An antibody against this site on a Bordetella type III secretion system chaperone has to cover nonpolar side chains on helices and strands while accommodating the charged and polar groups beside them, which are costly to bury without a partner. All structures and binding effects described here are a prediction model's estimates, presumably sensible but not measured.

Target sequence: MKFEEFLVALKLDQRLDLADAVKAGACSIEFDNRITINIEYDKVQAVAQVYCIAGRAPTVQRDAFFAMLLQAHMFGTATDGCMFGFAPQNEEIILFKTISLGELDTATAIKQLESVVNQSIRWTAYLPELLDDWEKKIAHAALSMAPTMMNVRN

Starting antibody Fv: VH: EVQLVESGGGLVQPGGSLRLSCAASGFTYSMYFIHWVRQAPGKGLEWVASIYLSGDITYYADSVKGRFTISADTSKNTAYLQMNSLRAEDTAVYYCARYGMRILGTSSDSKAYWGQGTLVTVSS VL: DIQMTQSPSSLSASVGDRVTITCRASQSIGNGLAWYQQKPGKAPKLLIYSASSLQSGVPSRFSGSRSGTDFTLTISSLQPEDFATYYCQQLYRYSFGWTFGQGTKVEIK

A model of the two together, with the target as the first chain:
């Protein structure tokens, strides 16, 4: 299906002029007045990149954090087929899926978008809580080992 | 168009139970939250609980944790609030509410949808 | 866990007056704040979203602003239909749900 057809199929709550989004090949959809889903269309490959900013990377133990994200999206089992990316400019964690619009009917394309929205809500809620616990867990683990070897970090 | 309808309110004794329903219509997909907000007579708005219908993700106010359970039937676009161990301070009009989807950078607005409310009275 | 402290709790004003209502968040919420109007026996009505964006169909005499964690609703020239109770609402984090300010009742002087 074409990008404009995909946007029309969303049946947004209000009638909208989609001309600018179609011309740009991109739009951002806000859910519950706080969750933003970004869509960028590649006309040459006939794919939509659908993504959210799920959080920011921690300042400590980043290797363990990135390993956890890689494990979580392996074969899509904890992410319903979504993947993690890292945008280093703002140190942002991107949750995304590539939707092959050129190969899909409307119902299937919308189901894939729904999967991205569902996972975006889960991971946007989870990552900030994990990161608060992450620093606390790292500090707690360091304190538990302090009599033997480790310096406390923060 | 988009409508939210609450039902299930009534009179109940302290320690009793009641189940509220929020039926949503005019939506095509389950990619949204339903929120319960209550208002005691002469008092302000108090958020109670929220559910994301498609993913079954729930949140509760501290005042109701352990007593209230929010759930959903996505095939009916309906959210439920099971209220157990009811207390006099739970007496309120209960609203369900939702924000709509919008496209940023257009003339679209962040539409808010509220039901008309259902009265719950907890009294001996 | 975010507290919203709204002030004043009530005020009396005349038609044509400029009215200002303030809401303070206990921590940073960015622009994740909405303003609601409620009349007796009615559901709340959204006026302002994202701190300063005016909802369609809401008169331009209503405006919202932010300075850090301080948020302000202003009615530039109060009209008879504006006598109501006003609430701020935070929308920053799903894990804390919604949080409302205590409300501000605007009454006829």
């Amino acid at each position: 299906m074409k990008f404009e057809e995909f946007l029309v199929a969303l049946k947004l709550d209000q009638r909208l002029d989609l001309a600018d989004a179609v011309k740009a090949g991109a739009c951002s959809i806000e859910f519950d007045n706080r969750i933003t889903i970004n869509i960028e269309y590649d006309k040459v490959q006939a794919v939509a990149q659908v993504y959210c900013i799920a959080g920011r990377a921690p300042t400590v133990q980043r290797d363990a954090f990135f390993a956890m994200l890689l494990q979580a999206h392996m074969f899509g089992t904890a992410t319903d087929g979504c993947m993690f990316g890292f945008a280093p400019q703002n140190e942002e964690i991107i949750l995304f899926k590539t939707i092959s619009l050129g190969e899909l009917d409307t119902a299937t394309a919308i189901k894939q978008l729904e999967s991205v929205v569902n996972q975006s809500i889960r991971w946007t809620a989870y990552l900030p809580e994990l990161l608060d616990d992450w620093e606390k867990k790292i500090a707690h683990a360091a304190l538990s080992m302090a009599p033997t070897m480790m310096n406390v970090r923060n | 168009e988009v409508q939210l309808v609450e039902s299930g309110g009534g009179l109940v004794q302290p320690g009793g139970s009641l189940r509220l329903s929020c039926a949503a219509s005019g939506f095509t997909y389950s990619m949204y939250f339903i929120h319960w907000v209550r208002q005691a007579p002469g008092k302000g708005l108090e958020w109670v609980a929220s559910i994301y219908l498609s993913g079954d993700i729930t949140y509760y106010a501290d005042s109701v944790k352990g007593r209230f359970t929010i759930s959903a039937d996505t095939s009916k676009n309906t959210a439920y609030l099971q209220m157990n161990s009811l207390r006099a301070e739970d007496t309120a009009v209960y609203y369900c509410a939702r924000y709509g989807m919008r496209i940023l950078g257009t003339s679209s607005d962040s539409k808010a949808y509220w039901g008309q409310g259902t009265l719950v009275t907890v009294s001996s | 866990d975010i507290q919203m402290t709204q002030s004043p709790s009530s005020l009396s004003a005349s038609v044509g007056d400029r009215v200002t209502i303030t809401c303070r968040a206990s921590q940073s919420i960015g622009n994740g704040l909405a303003w609601y109007q409620q009349k007796p026996g009615k559901a709340p009505k959204l006026l302002i979203y994202s701190a300063s964006s005016l909802q369609s169909g809401v008169p331009s005499r209503f405006s919202g602003s932010r300075s850090g964690t301080d948020f302000t609703l202003t009615i530039s020239s109060l009209q008879p239909e504006d006598f109501a109770t006003y609430y701020c609402q935070q929308l920053y984090r799903y894990s804390f749900g919604w949080t409302f300010g205590q409300g501000t009742k605007v009454e006829i002087k």

Antibody residues are labelled heavy or light, and numbering runs sequentially along each chain rather than by an antibody scheme. Each round modifies the baseline, the best design so far.

In round 1, heavy Ile103Val/light Leu91Tyr scores level with the starting design and is not kept. The smaller valine in CDR-H3 still meets target Leu12 and Leu16. In CDR-L3, the tyrosine gives up target Asn33 but adds a backbone hydrogen bond to target Arg34. Light Arg93 also gains a salt bridge to target Asp132, without net benefit.

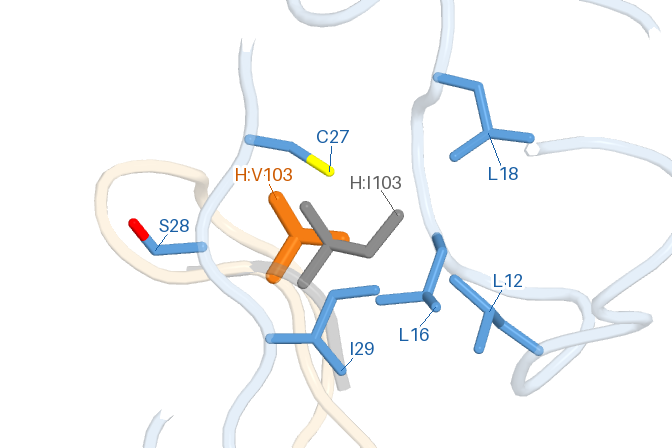
Heavy Ile103Val is shown near target Leu12, Leu16 and Ile29, with the old side chain gray, the new one orange and target residues blue. In every panel, a dashed line is a polar contact in that particular model; the text goes by what most predictions agree on, which may be fewer bonds.

Round 2 tries light Tyr94Phe, and predicted binding is essentially unchanged. The CDR-L3 tyrosine has no consistent partner, whereas phenylalanine lies against target Arg34, Ile35, Ile121 and Ala125. Loss of the backbone hydrogen bond from heavy Asp109 to target Gln14 may offset this burial. Tyrosine stays.

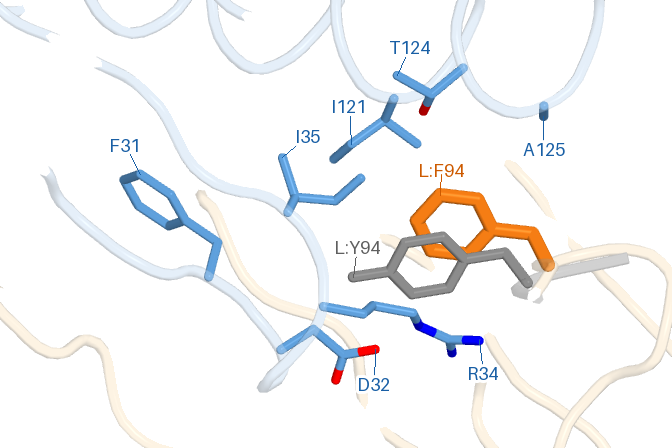
Light Tyr94Phe is shown with target Arg34, Ile35, Ile121 and Ala125.

With heavy Gly105Asn/light Gly97Phe, round 3 scores above the baseline, and both replacements are carried forward. Heavy position 105 makes no lasting target contact before or after, and light position 97 only grazes target Arg34, so the contacts do not explain the gain. Replacing glycines may stiffen the two CDR3 loops, but neither change is tested alone.

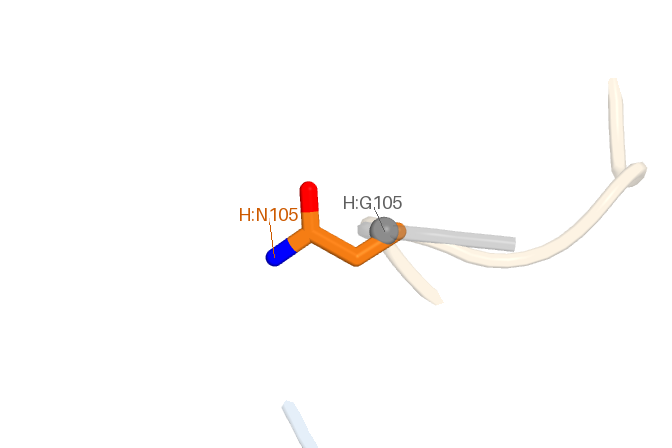
Heavy Gly105Asn has no target residue near enough to be drawn.

Heavy Tyr99Thr, in round 4, is predicted to bind worse and is dropped. The CDR-H3 tyrosine rests against target Asp32 and Asn33, while threonine hydrogen-bonds to that aspartate but no longer reaches the asparagine. The ring's broad coverage of this loop seems to be worth more than the added bond.

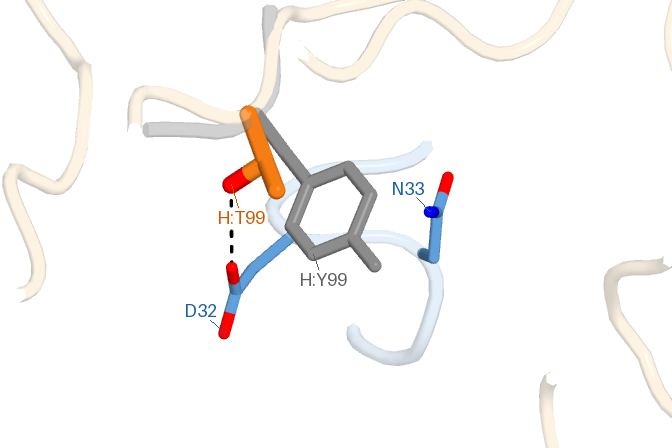
Heavy Tyr99Thr appears beside target Asp32 and Asn33.

Round 5 combines heavy Asp109Asn/light Phe96Glu, and predicted binding is weaker. Heavy position 109 keeps its backbone bond to target Gln14. In the baseline, light Phe96 nestles among target Arg34, Ile35, Ile121, Thr124 and Ala125. Glutamate abandons this largely nonpolar patch and sits near the like-charged target Glu129, making it the likelier cause. The pair is discarded.

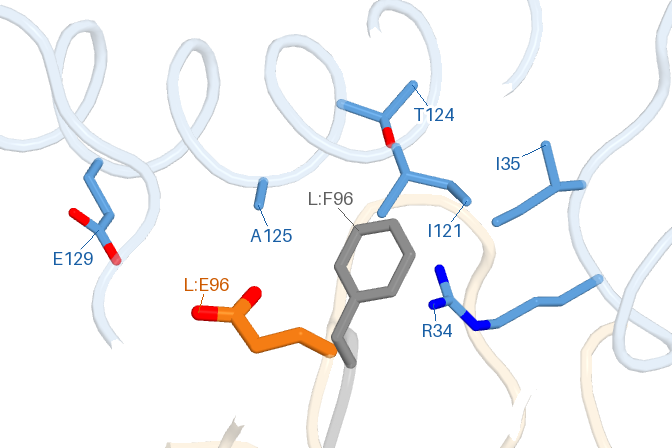
Light Phe96Glu is drawn with target Arg34, Ile35, Ile121, Thr124, Ala125 and Glu129.

In round 6, heavy Ser107Ile/light Ser95Glu scores below the baseline and is rejected. Light position 95 retains its backbone bond to target Arg34, and light Phe96 adds another. Isoleucine, however, loses the serine's faint contact with target Leu16, and heavy Ser108 also leaves that leucine. A disturbed CDR-H3 could be responsible, although the glutamate may contribute.

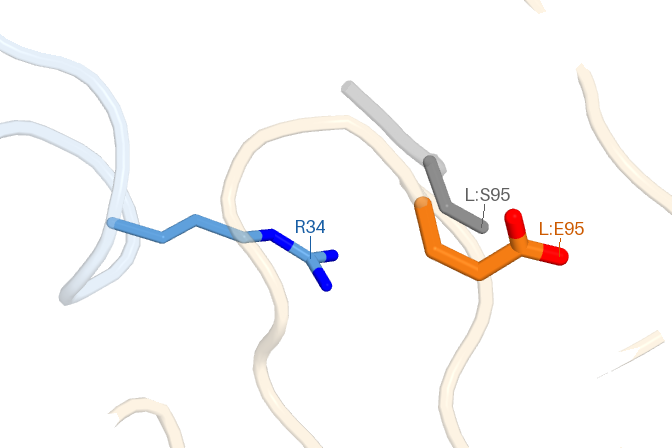
Light Ser95Glu is shown next to target Arg34.

For heavy Ser110Asn/light Tyr92Glu in round 7, predicted binding is weaker, so the baseline stands. The serine hydrogen-bonds to target Asn33, which the longer asparagine merely brushes, and heavy Met31 loses contact with target Leu113. Light position 92 stays at the fringe of target Arg34. The broken hydrogen bond is a plausible cause, though not an isolated one.

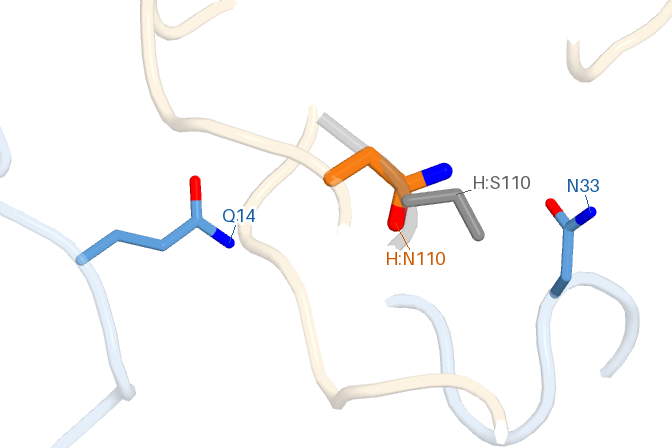
Heavy Ser110Asn appears with target Gln14 and Asn33.

Round 8 introduces heavy Tyr29Ser/Tyr52Phe, which is predicted to bind better and becomes the baseline. In CDR-H1, serine gives up the tyrosine's bond to the target Ala9 backbone and its packing against target Leu10 and Ile110. In CDR-H2, phenylalanine lacks the hydroxyl that bonded to target Asn118 and lies against target Val117 and Ile121. Target Asn118 instead pairs with the heavy Gly55 backbone and meets heavy Ile57.

Elsewhere, heavy Ser54 leaves target Glu114, and target Asp13 exchanges its hydrogen bond with heavy Tyr113 for one with the heavy Met101 backbone. A better fit of CDR-H2 along the helix may outweigh the losses, but the two replacements cannot be credited separately.

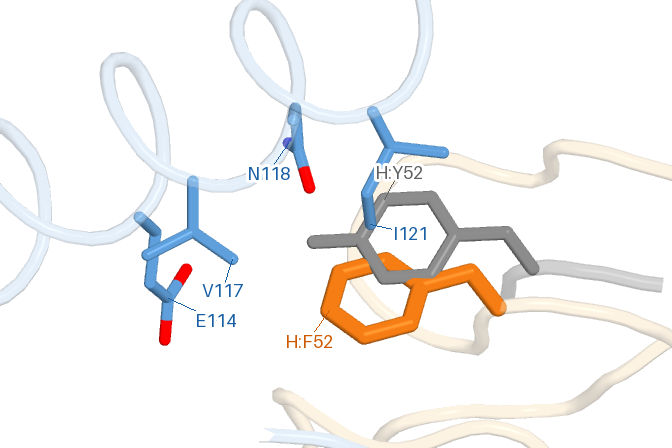
Heavy Tyr52Phe is shown alongside target Glu114, Val117, Asn118 and Ile121.

Heavy Lys111Gln, in round 9, makes little difference to predicted binding and is not adopted. This CDR-H3 position loses contact with target Gln14, while light Tyr92 and Phe96 gain contacts with target Arg34. The lysine's contribution appears either small or compensated.

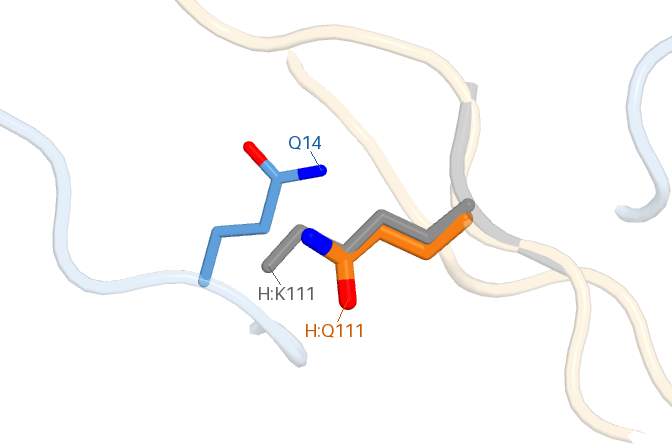
Heavy Lys111Gln is drawn with target Gln14.

In round 10, light Tyr49Glu/Leu91Arg scores below the baseline and is set aside. The glutamate, a framework residue, turns a marginal contact with target Asn33 into a hydrogen bond but approaches target Glu30. The arginine trades leucine's packing against target Asn33 and Arg34 for a salt bridge to target Asp32, while lying close to the positive target Arg34. Repulsion and the cost of burying charge probably outweigh the new bonds.

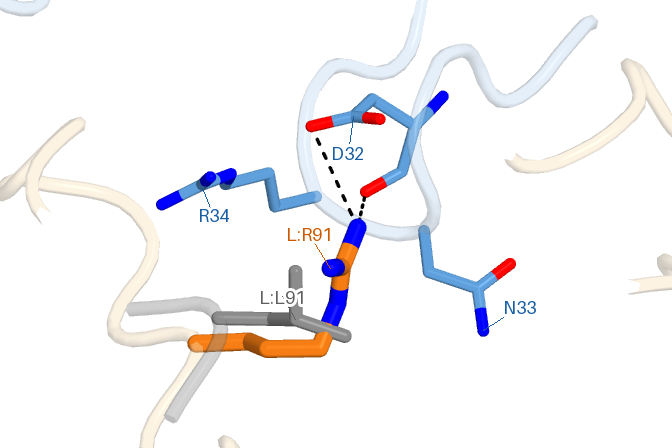
Light Leu91Arg appears beside target Asp32, Asn33 and Arg34.

Round 11 makes the replacement heavy Phe27Trp, which scores about even with the baseline. Either ring at this CDR-H1 position only skims target Asp13, so the extra bulk seems to find little to cover. Phenylalanine is retained.

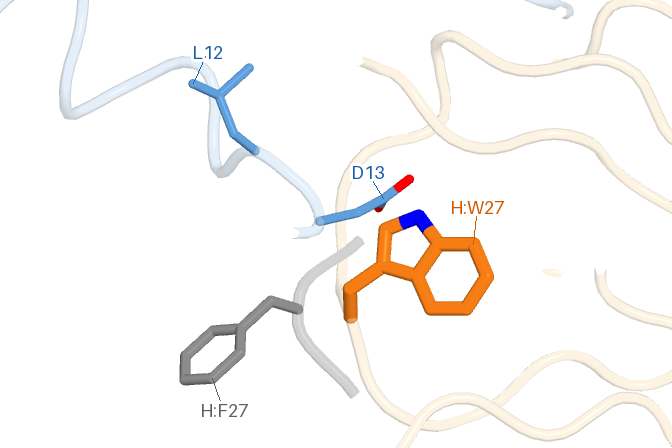
Heavy Phe27Trp is shown with target Leu12 and Asp13.

Light Arg93Lys, in round 12, is predicted to bind about equally well and is not kept. Lysine preserves the hydrogen bond from CDR-L3 to the target Ile53 backbone but loses arginine's packing there, suggesting that either long donor suffices.

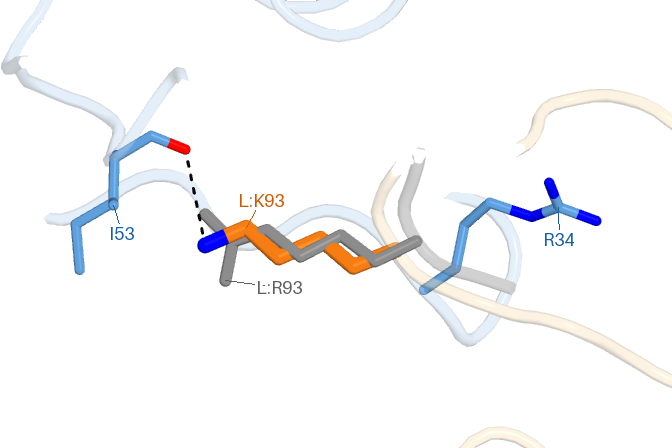
Light Arg93Lys is drawn near target Arg34 and Ile53.

In round 13, heavy Asp109Lys/light Ser95Asn leaves predicted binding much the same, and the baseline holds. The two positions keep their bonds to target Gln14 and Arg34, respectively. Both bonds use the antibody backbone, which may explain why even a charge reversal is tolerated.

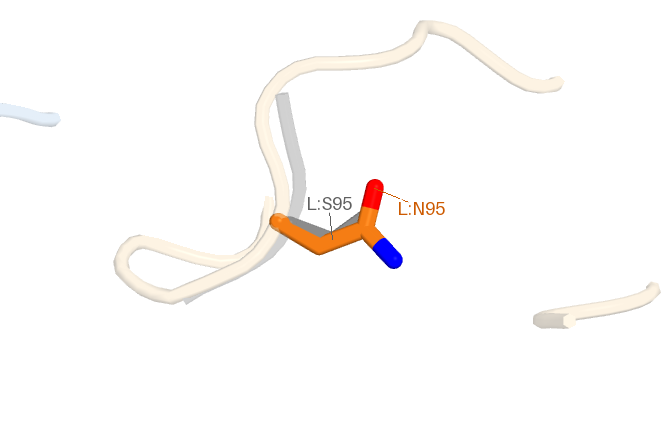
Light Ser95Asn is shown without target residues, as none is close enough to draw.

Round 14 brings heavy Met101Pro, for which predicted binding is stronger, and the replacement is adopted. Methionine contacts target Leu12, Ile29 and Phe31 and makes a backbone bond to target Asp13. Proline keeps only the leucine contact, while heavy Ile103 gains target Cys27 and light Phe96 gains target Arg34. Since its own contacts shrink, proline may help by holding CDR-H3 in a favorable shape.

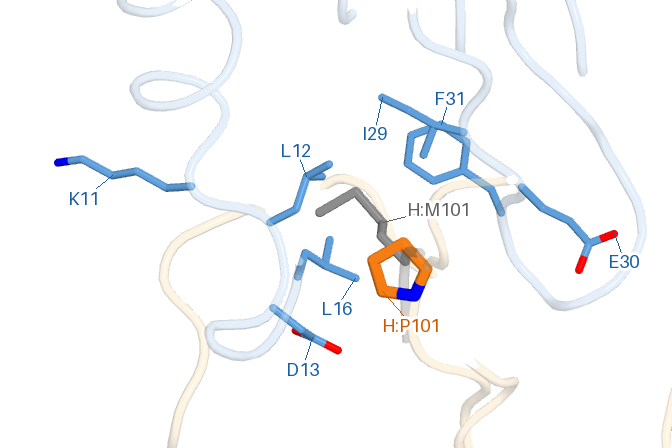
Heavy Met101Pro appears among target Leu12, Asp13, Ile29 and Phe31.

Heavy Tyr113Pro, in round 15, scores below the baseline and is dropped. The tyrosine's slight contact with target Asp13 disappears, and heavy Arg102 stops packing against target Glu30. Proline at the base of CDR-H3 may distort the loop farther along.

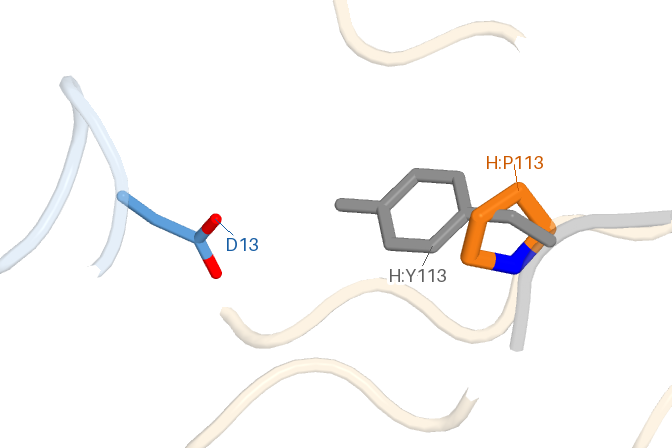
Heavy Tyr113Pro is shown with target Asp13.

The best design overall comes from round 14 and carries heavy Tyr29Ser/Tyr52Phe/Met101Pro/Gly105Asn with light Gly97Phe. It is predicted to bind far better than the start, and its interface is modelled with confidence.

Final sequence: VH: EVQLVESGGGLVQPGGSLRLSCAASGFTSSMYFIHWVRQAPGKGLEWVASIFLSGDITYYADSVKGRFTISADTSKNTAYLQMNSLRAEDTAVYYCARYGPRILNTSSDSKAYWGQGTLVTVSS VL: DIQMTQSPSSLSASVGDRVTITCRASQSIGNGLAWYQQKPGKAPKLLIYSASSLQSGVPSRFSGSRSGTDFTLTISSLQPEDFATYYCQQLYRYSFFWTFGQGTKVEIK

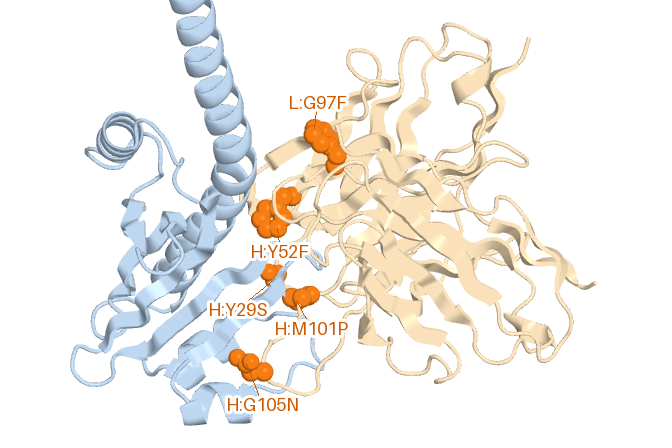
The whole final complex is shown with the target pale blue, the antibody pale orange and side chains that differ from the start as orange spheres.

Against this target, the predictions favor nonpolar cover for the helix around target Val117 and Ile121, supplied by heavy Met31, Phe33, Phe52 and Ile57 and light Phe96. Heavy Arg102 and Leu104 pair backbone to backbone with target Glu30 and Ser28, the arginine adding a salt bridge, while an aliphatic residue at heavy 103 covers nearby leucines. The target loop from Asp32 to Arg34 appears well served by tyrosine at heavy 99, a hydrogen bond from heavy His35 and an uncharged residue at light 91.

Loop shape also seems to count: the predictions favor proline at heavy 101 and, as a pair, asparagine and phenylalanine in place of the glycines at heavy 105 and light 97. They disfavor proline at heavy 113, trading the heavy Tyr99 ring for threonine and, on the evidence of paired replacements, new charges beside like charges at target Glu30, Arg34 or Glu129.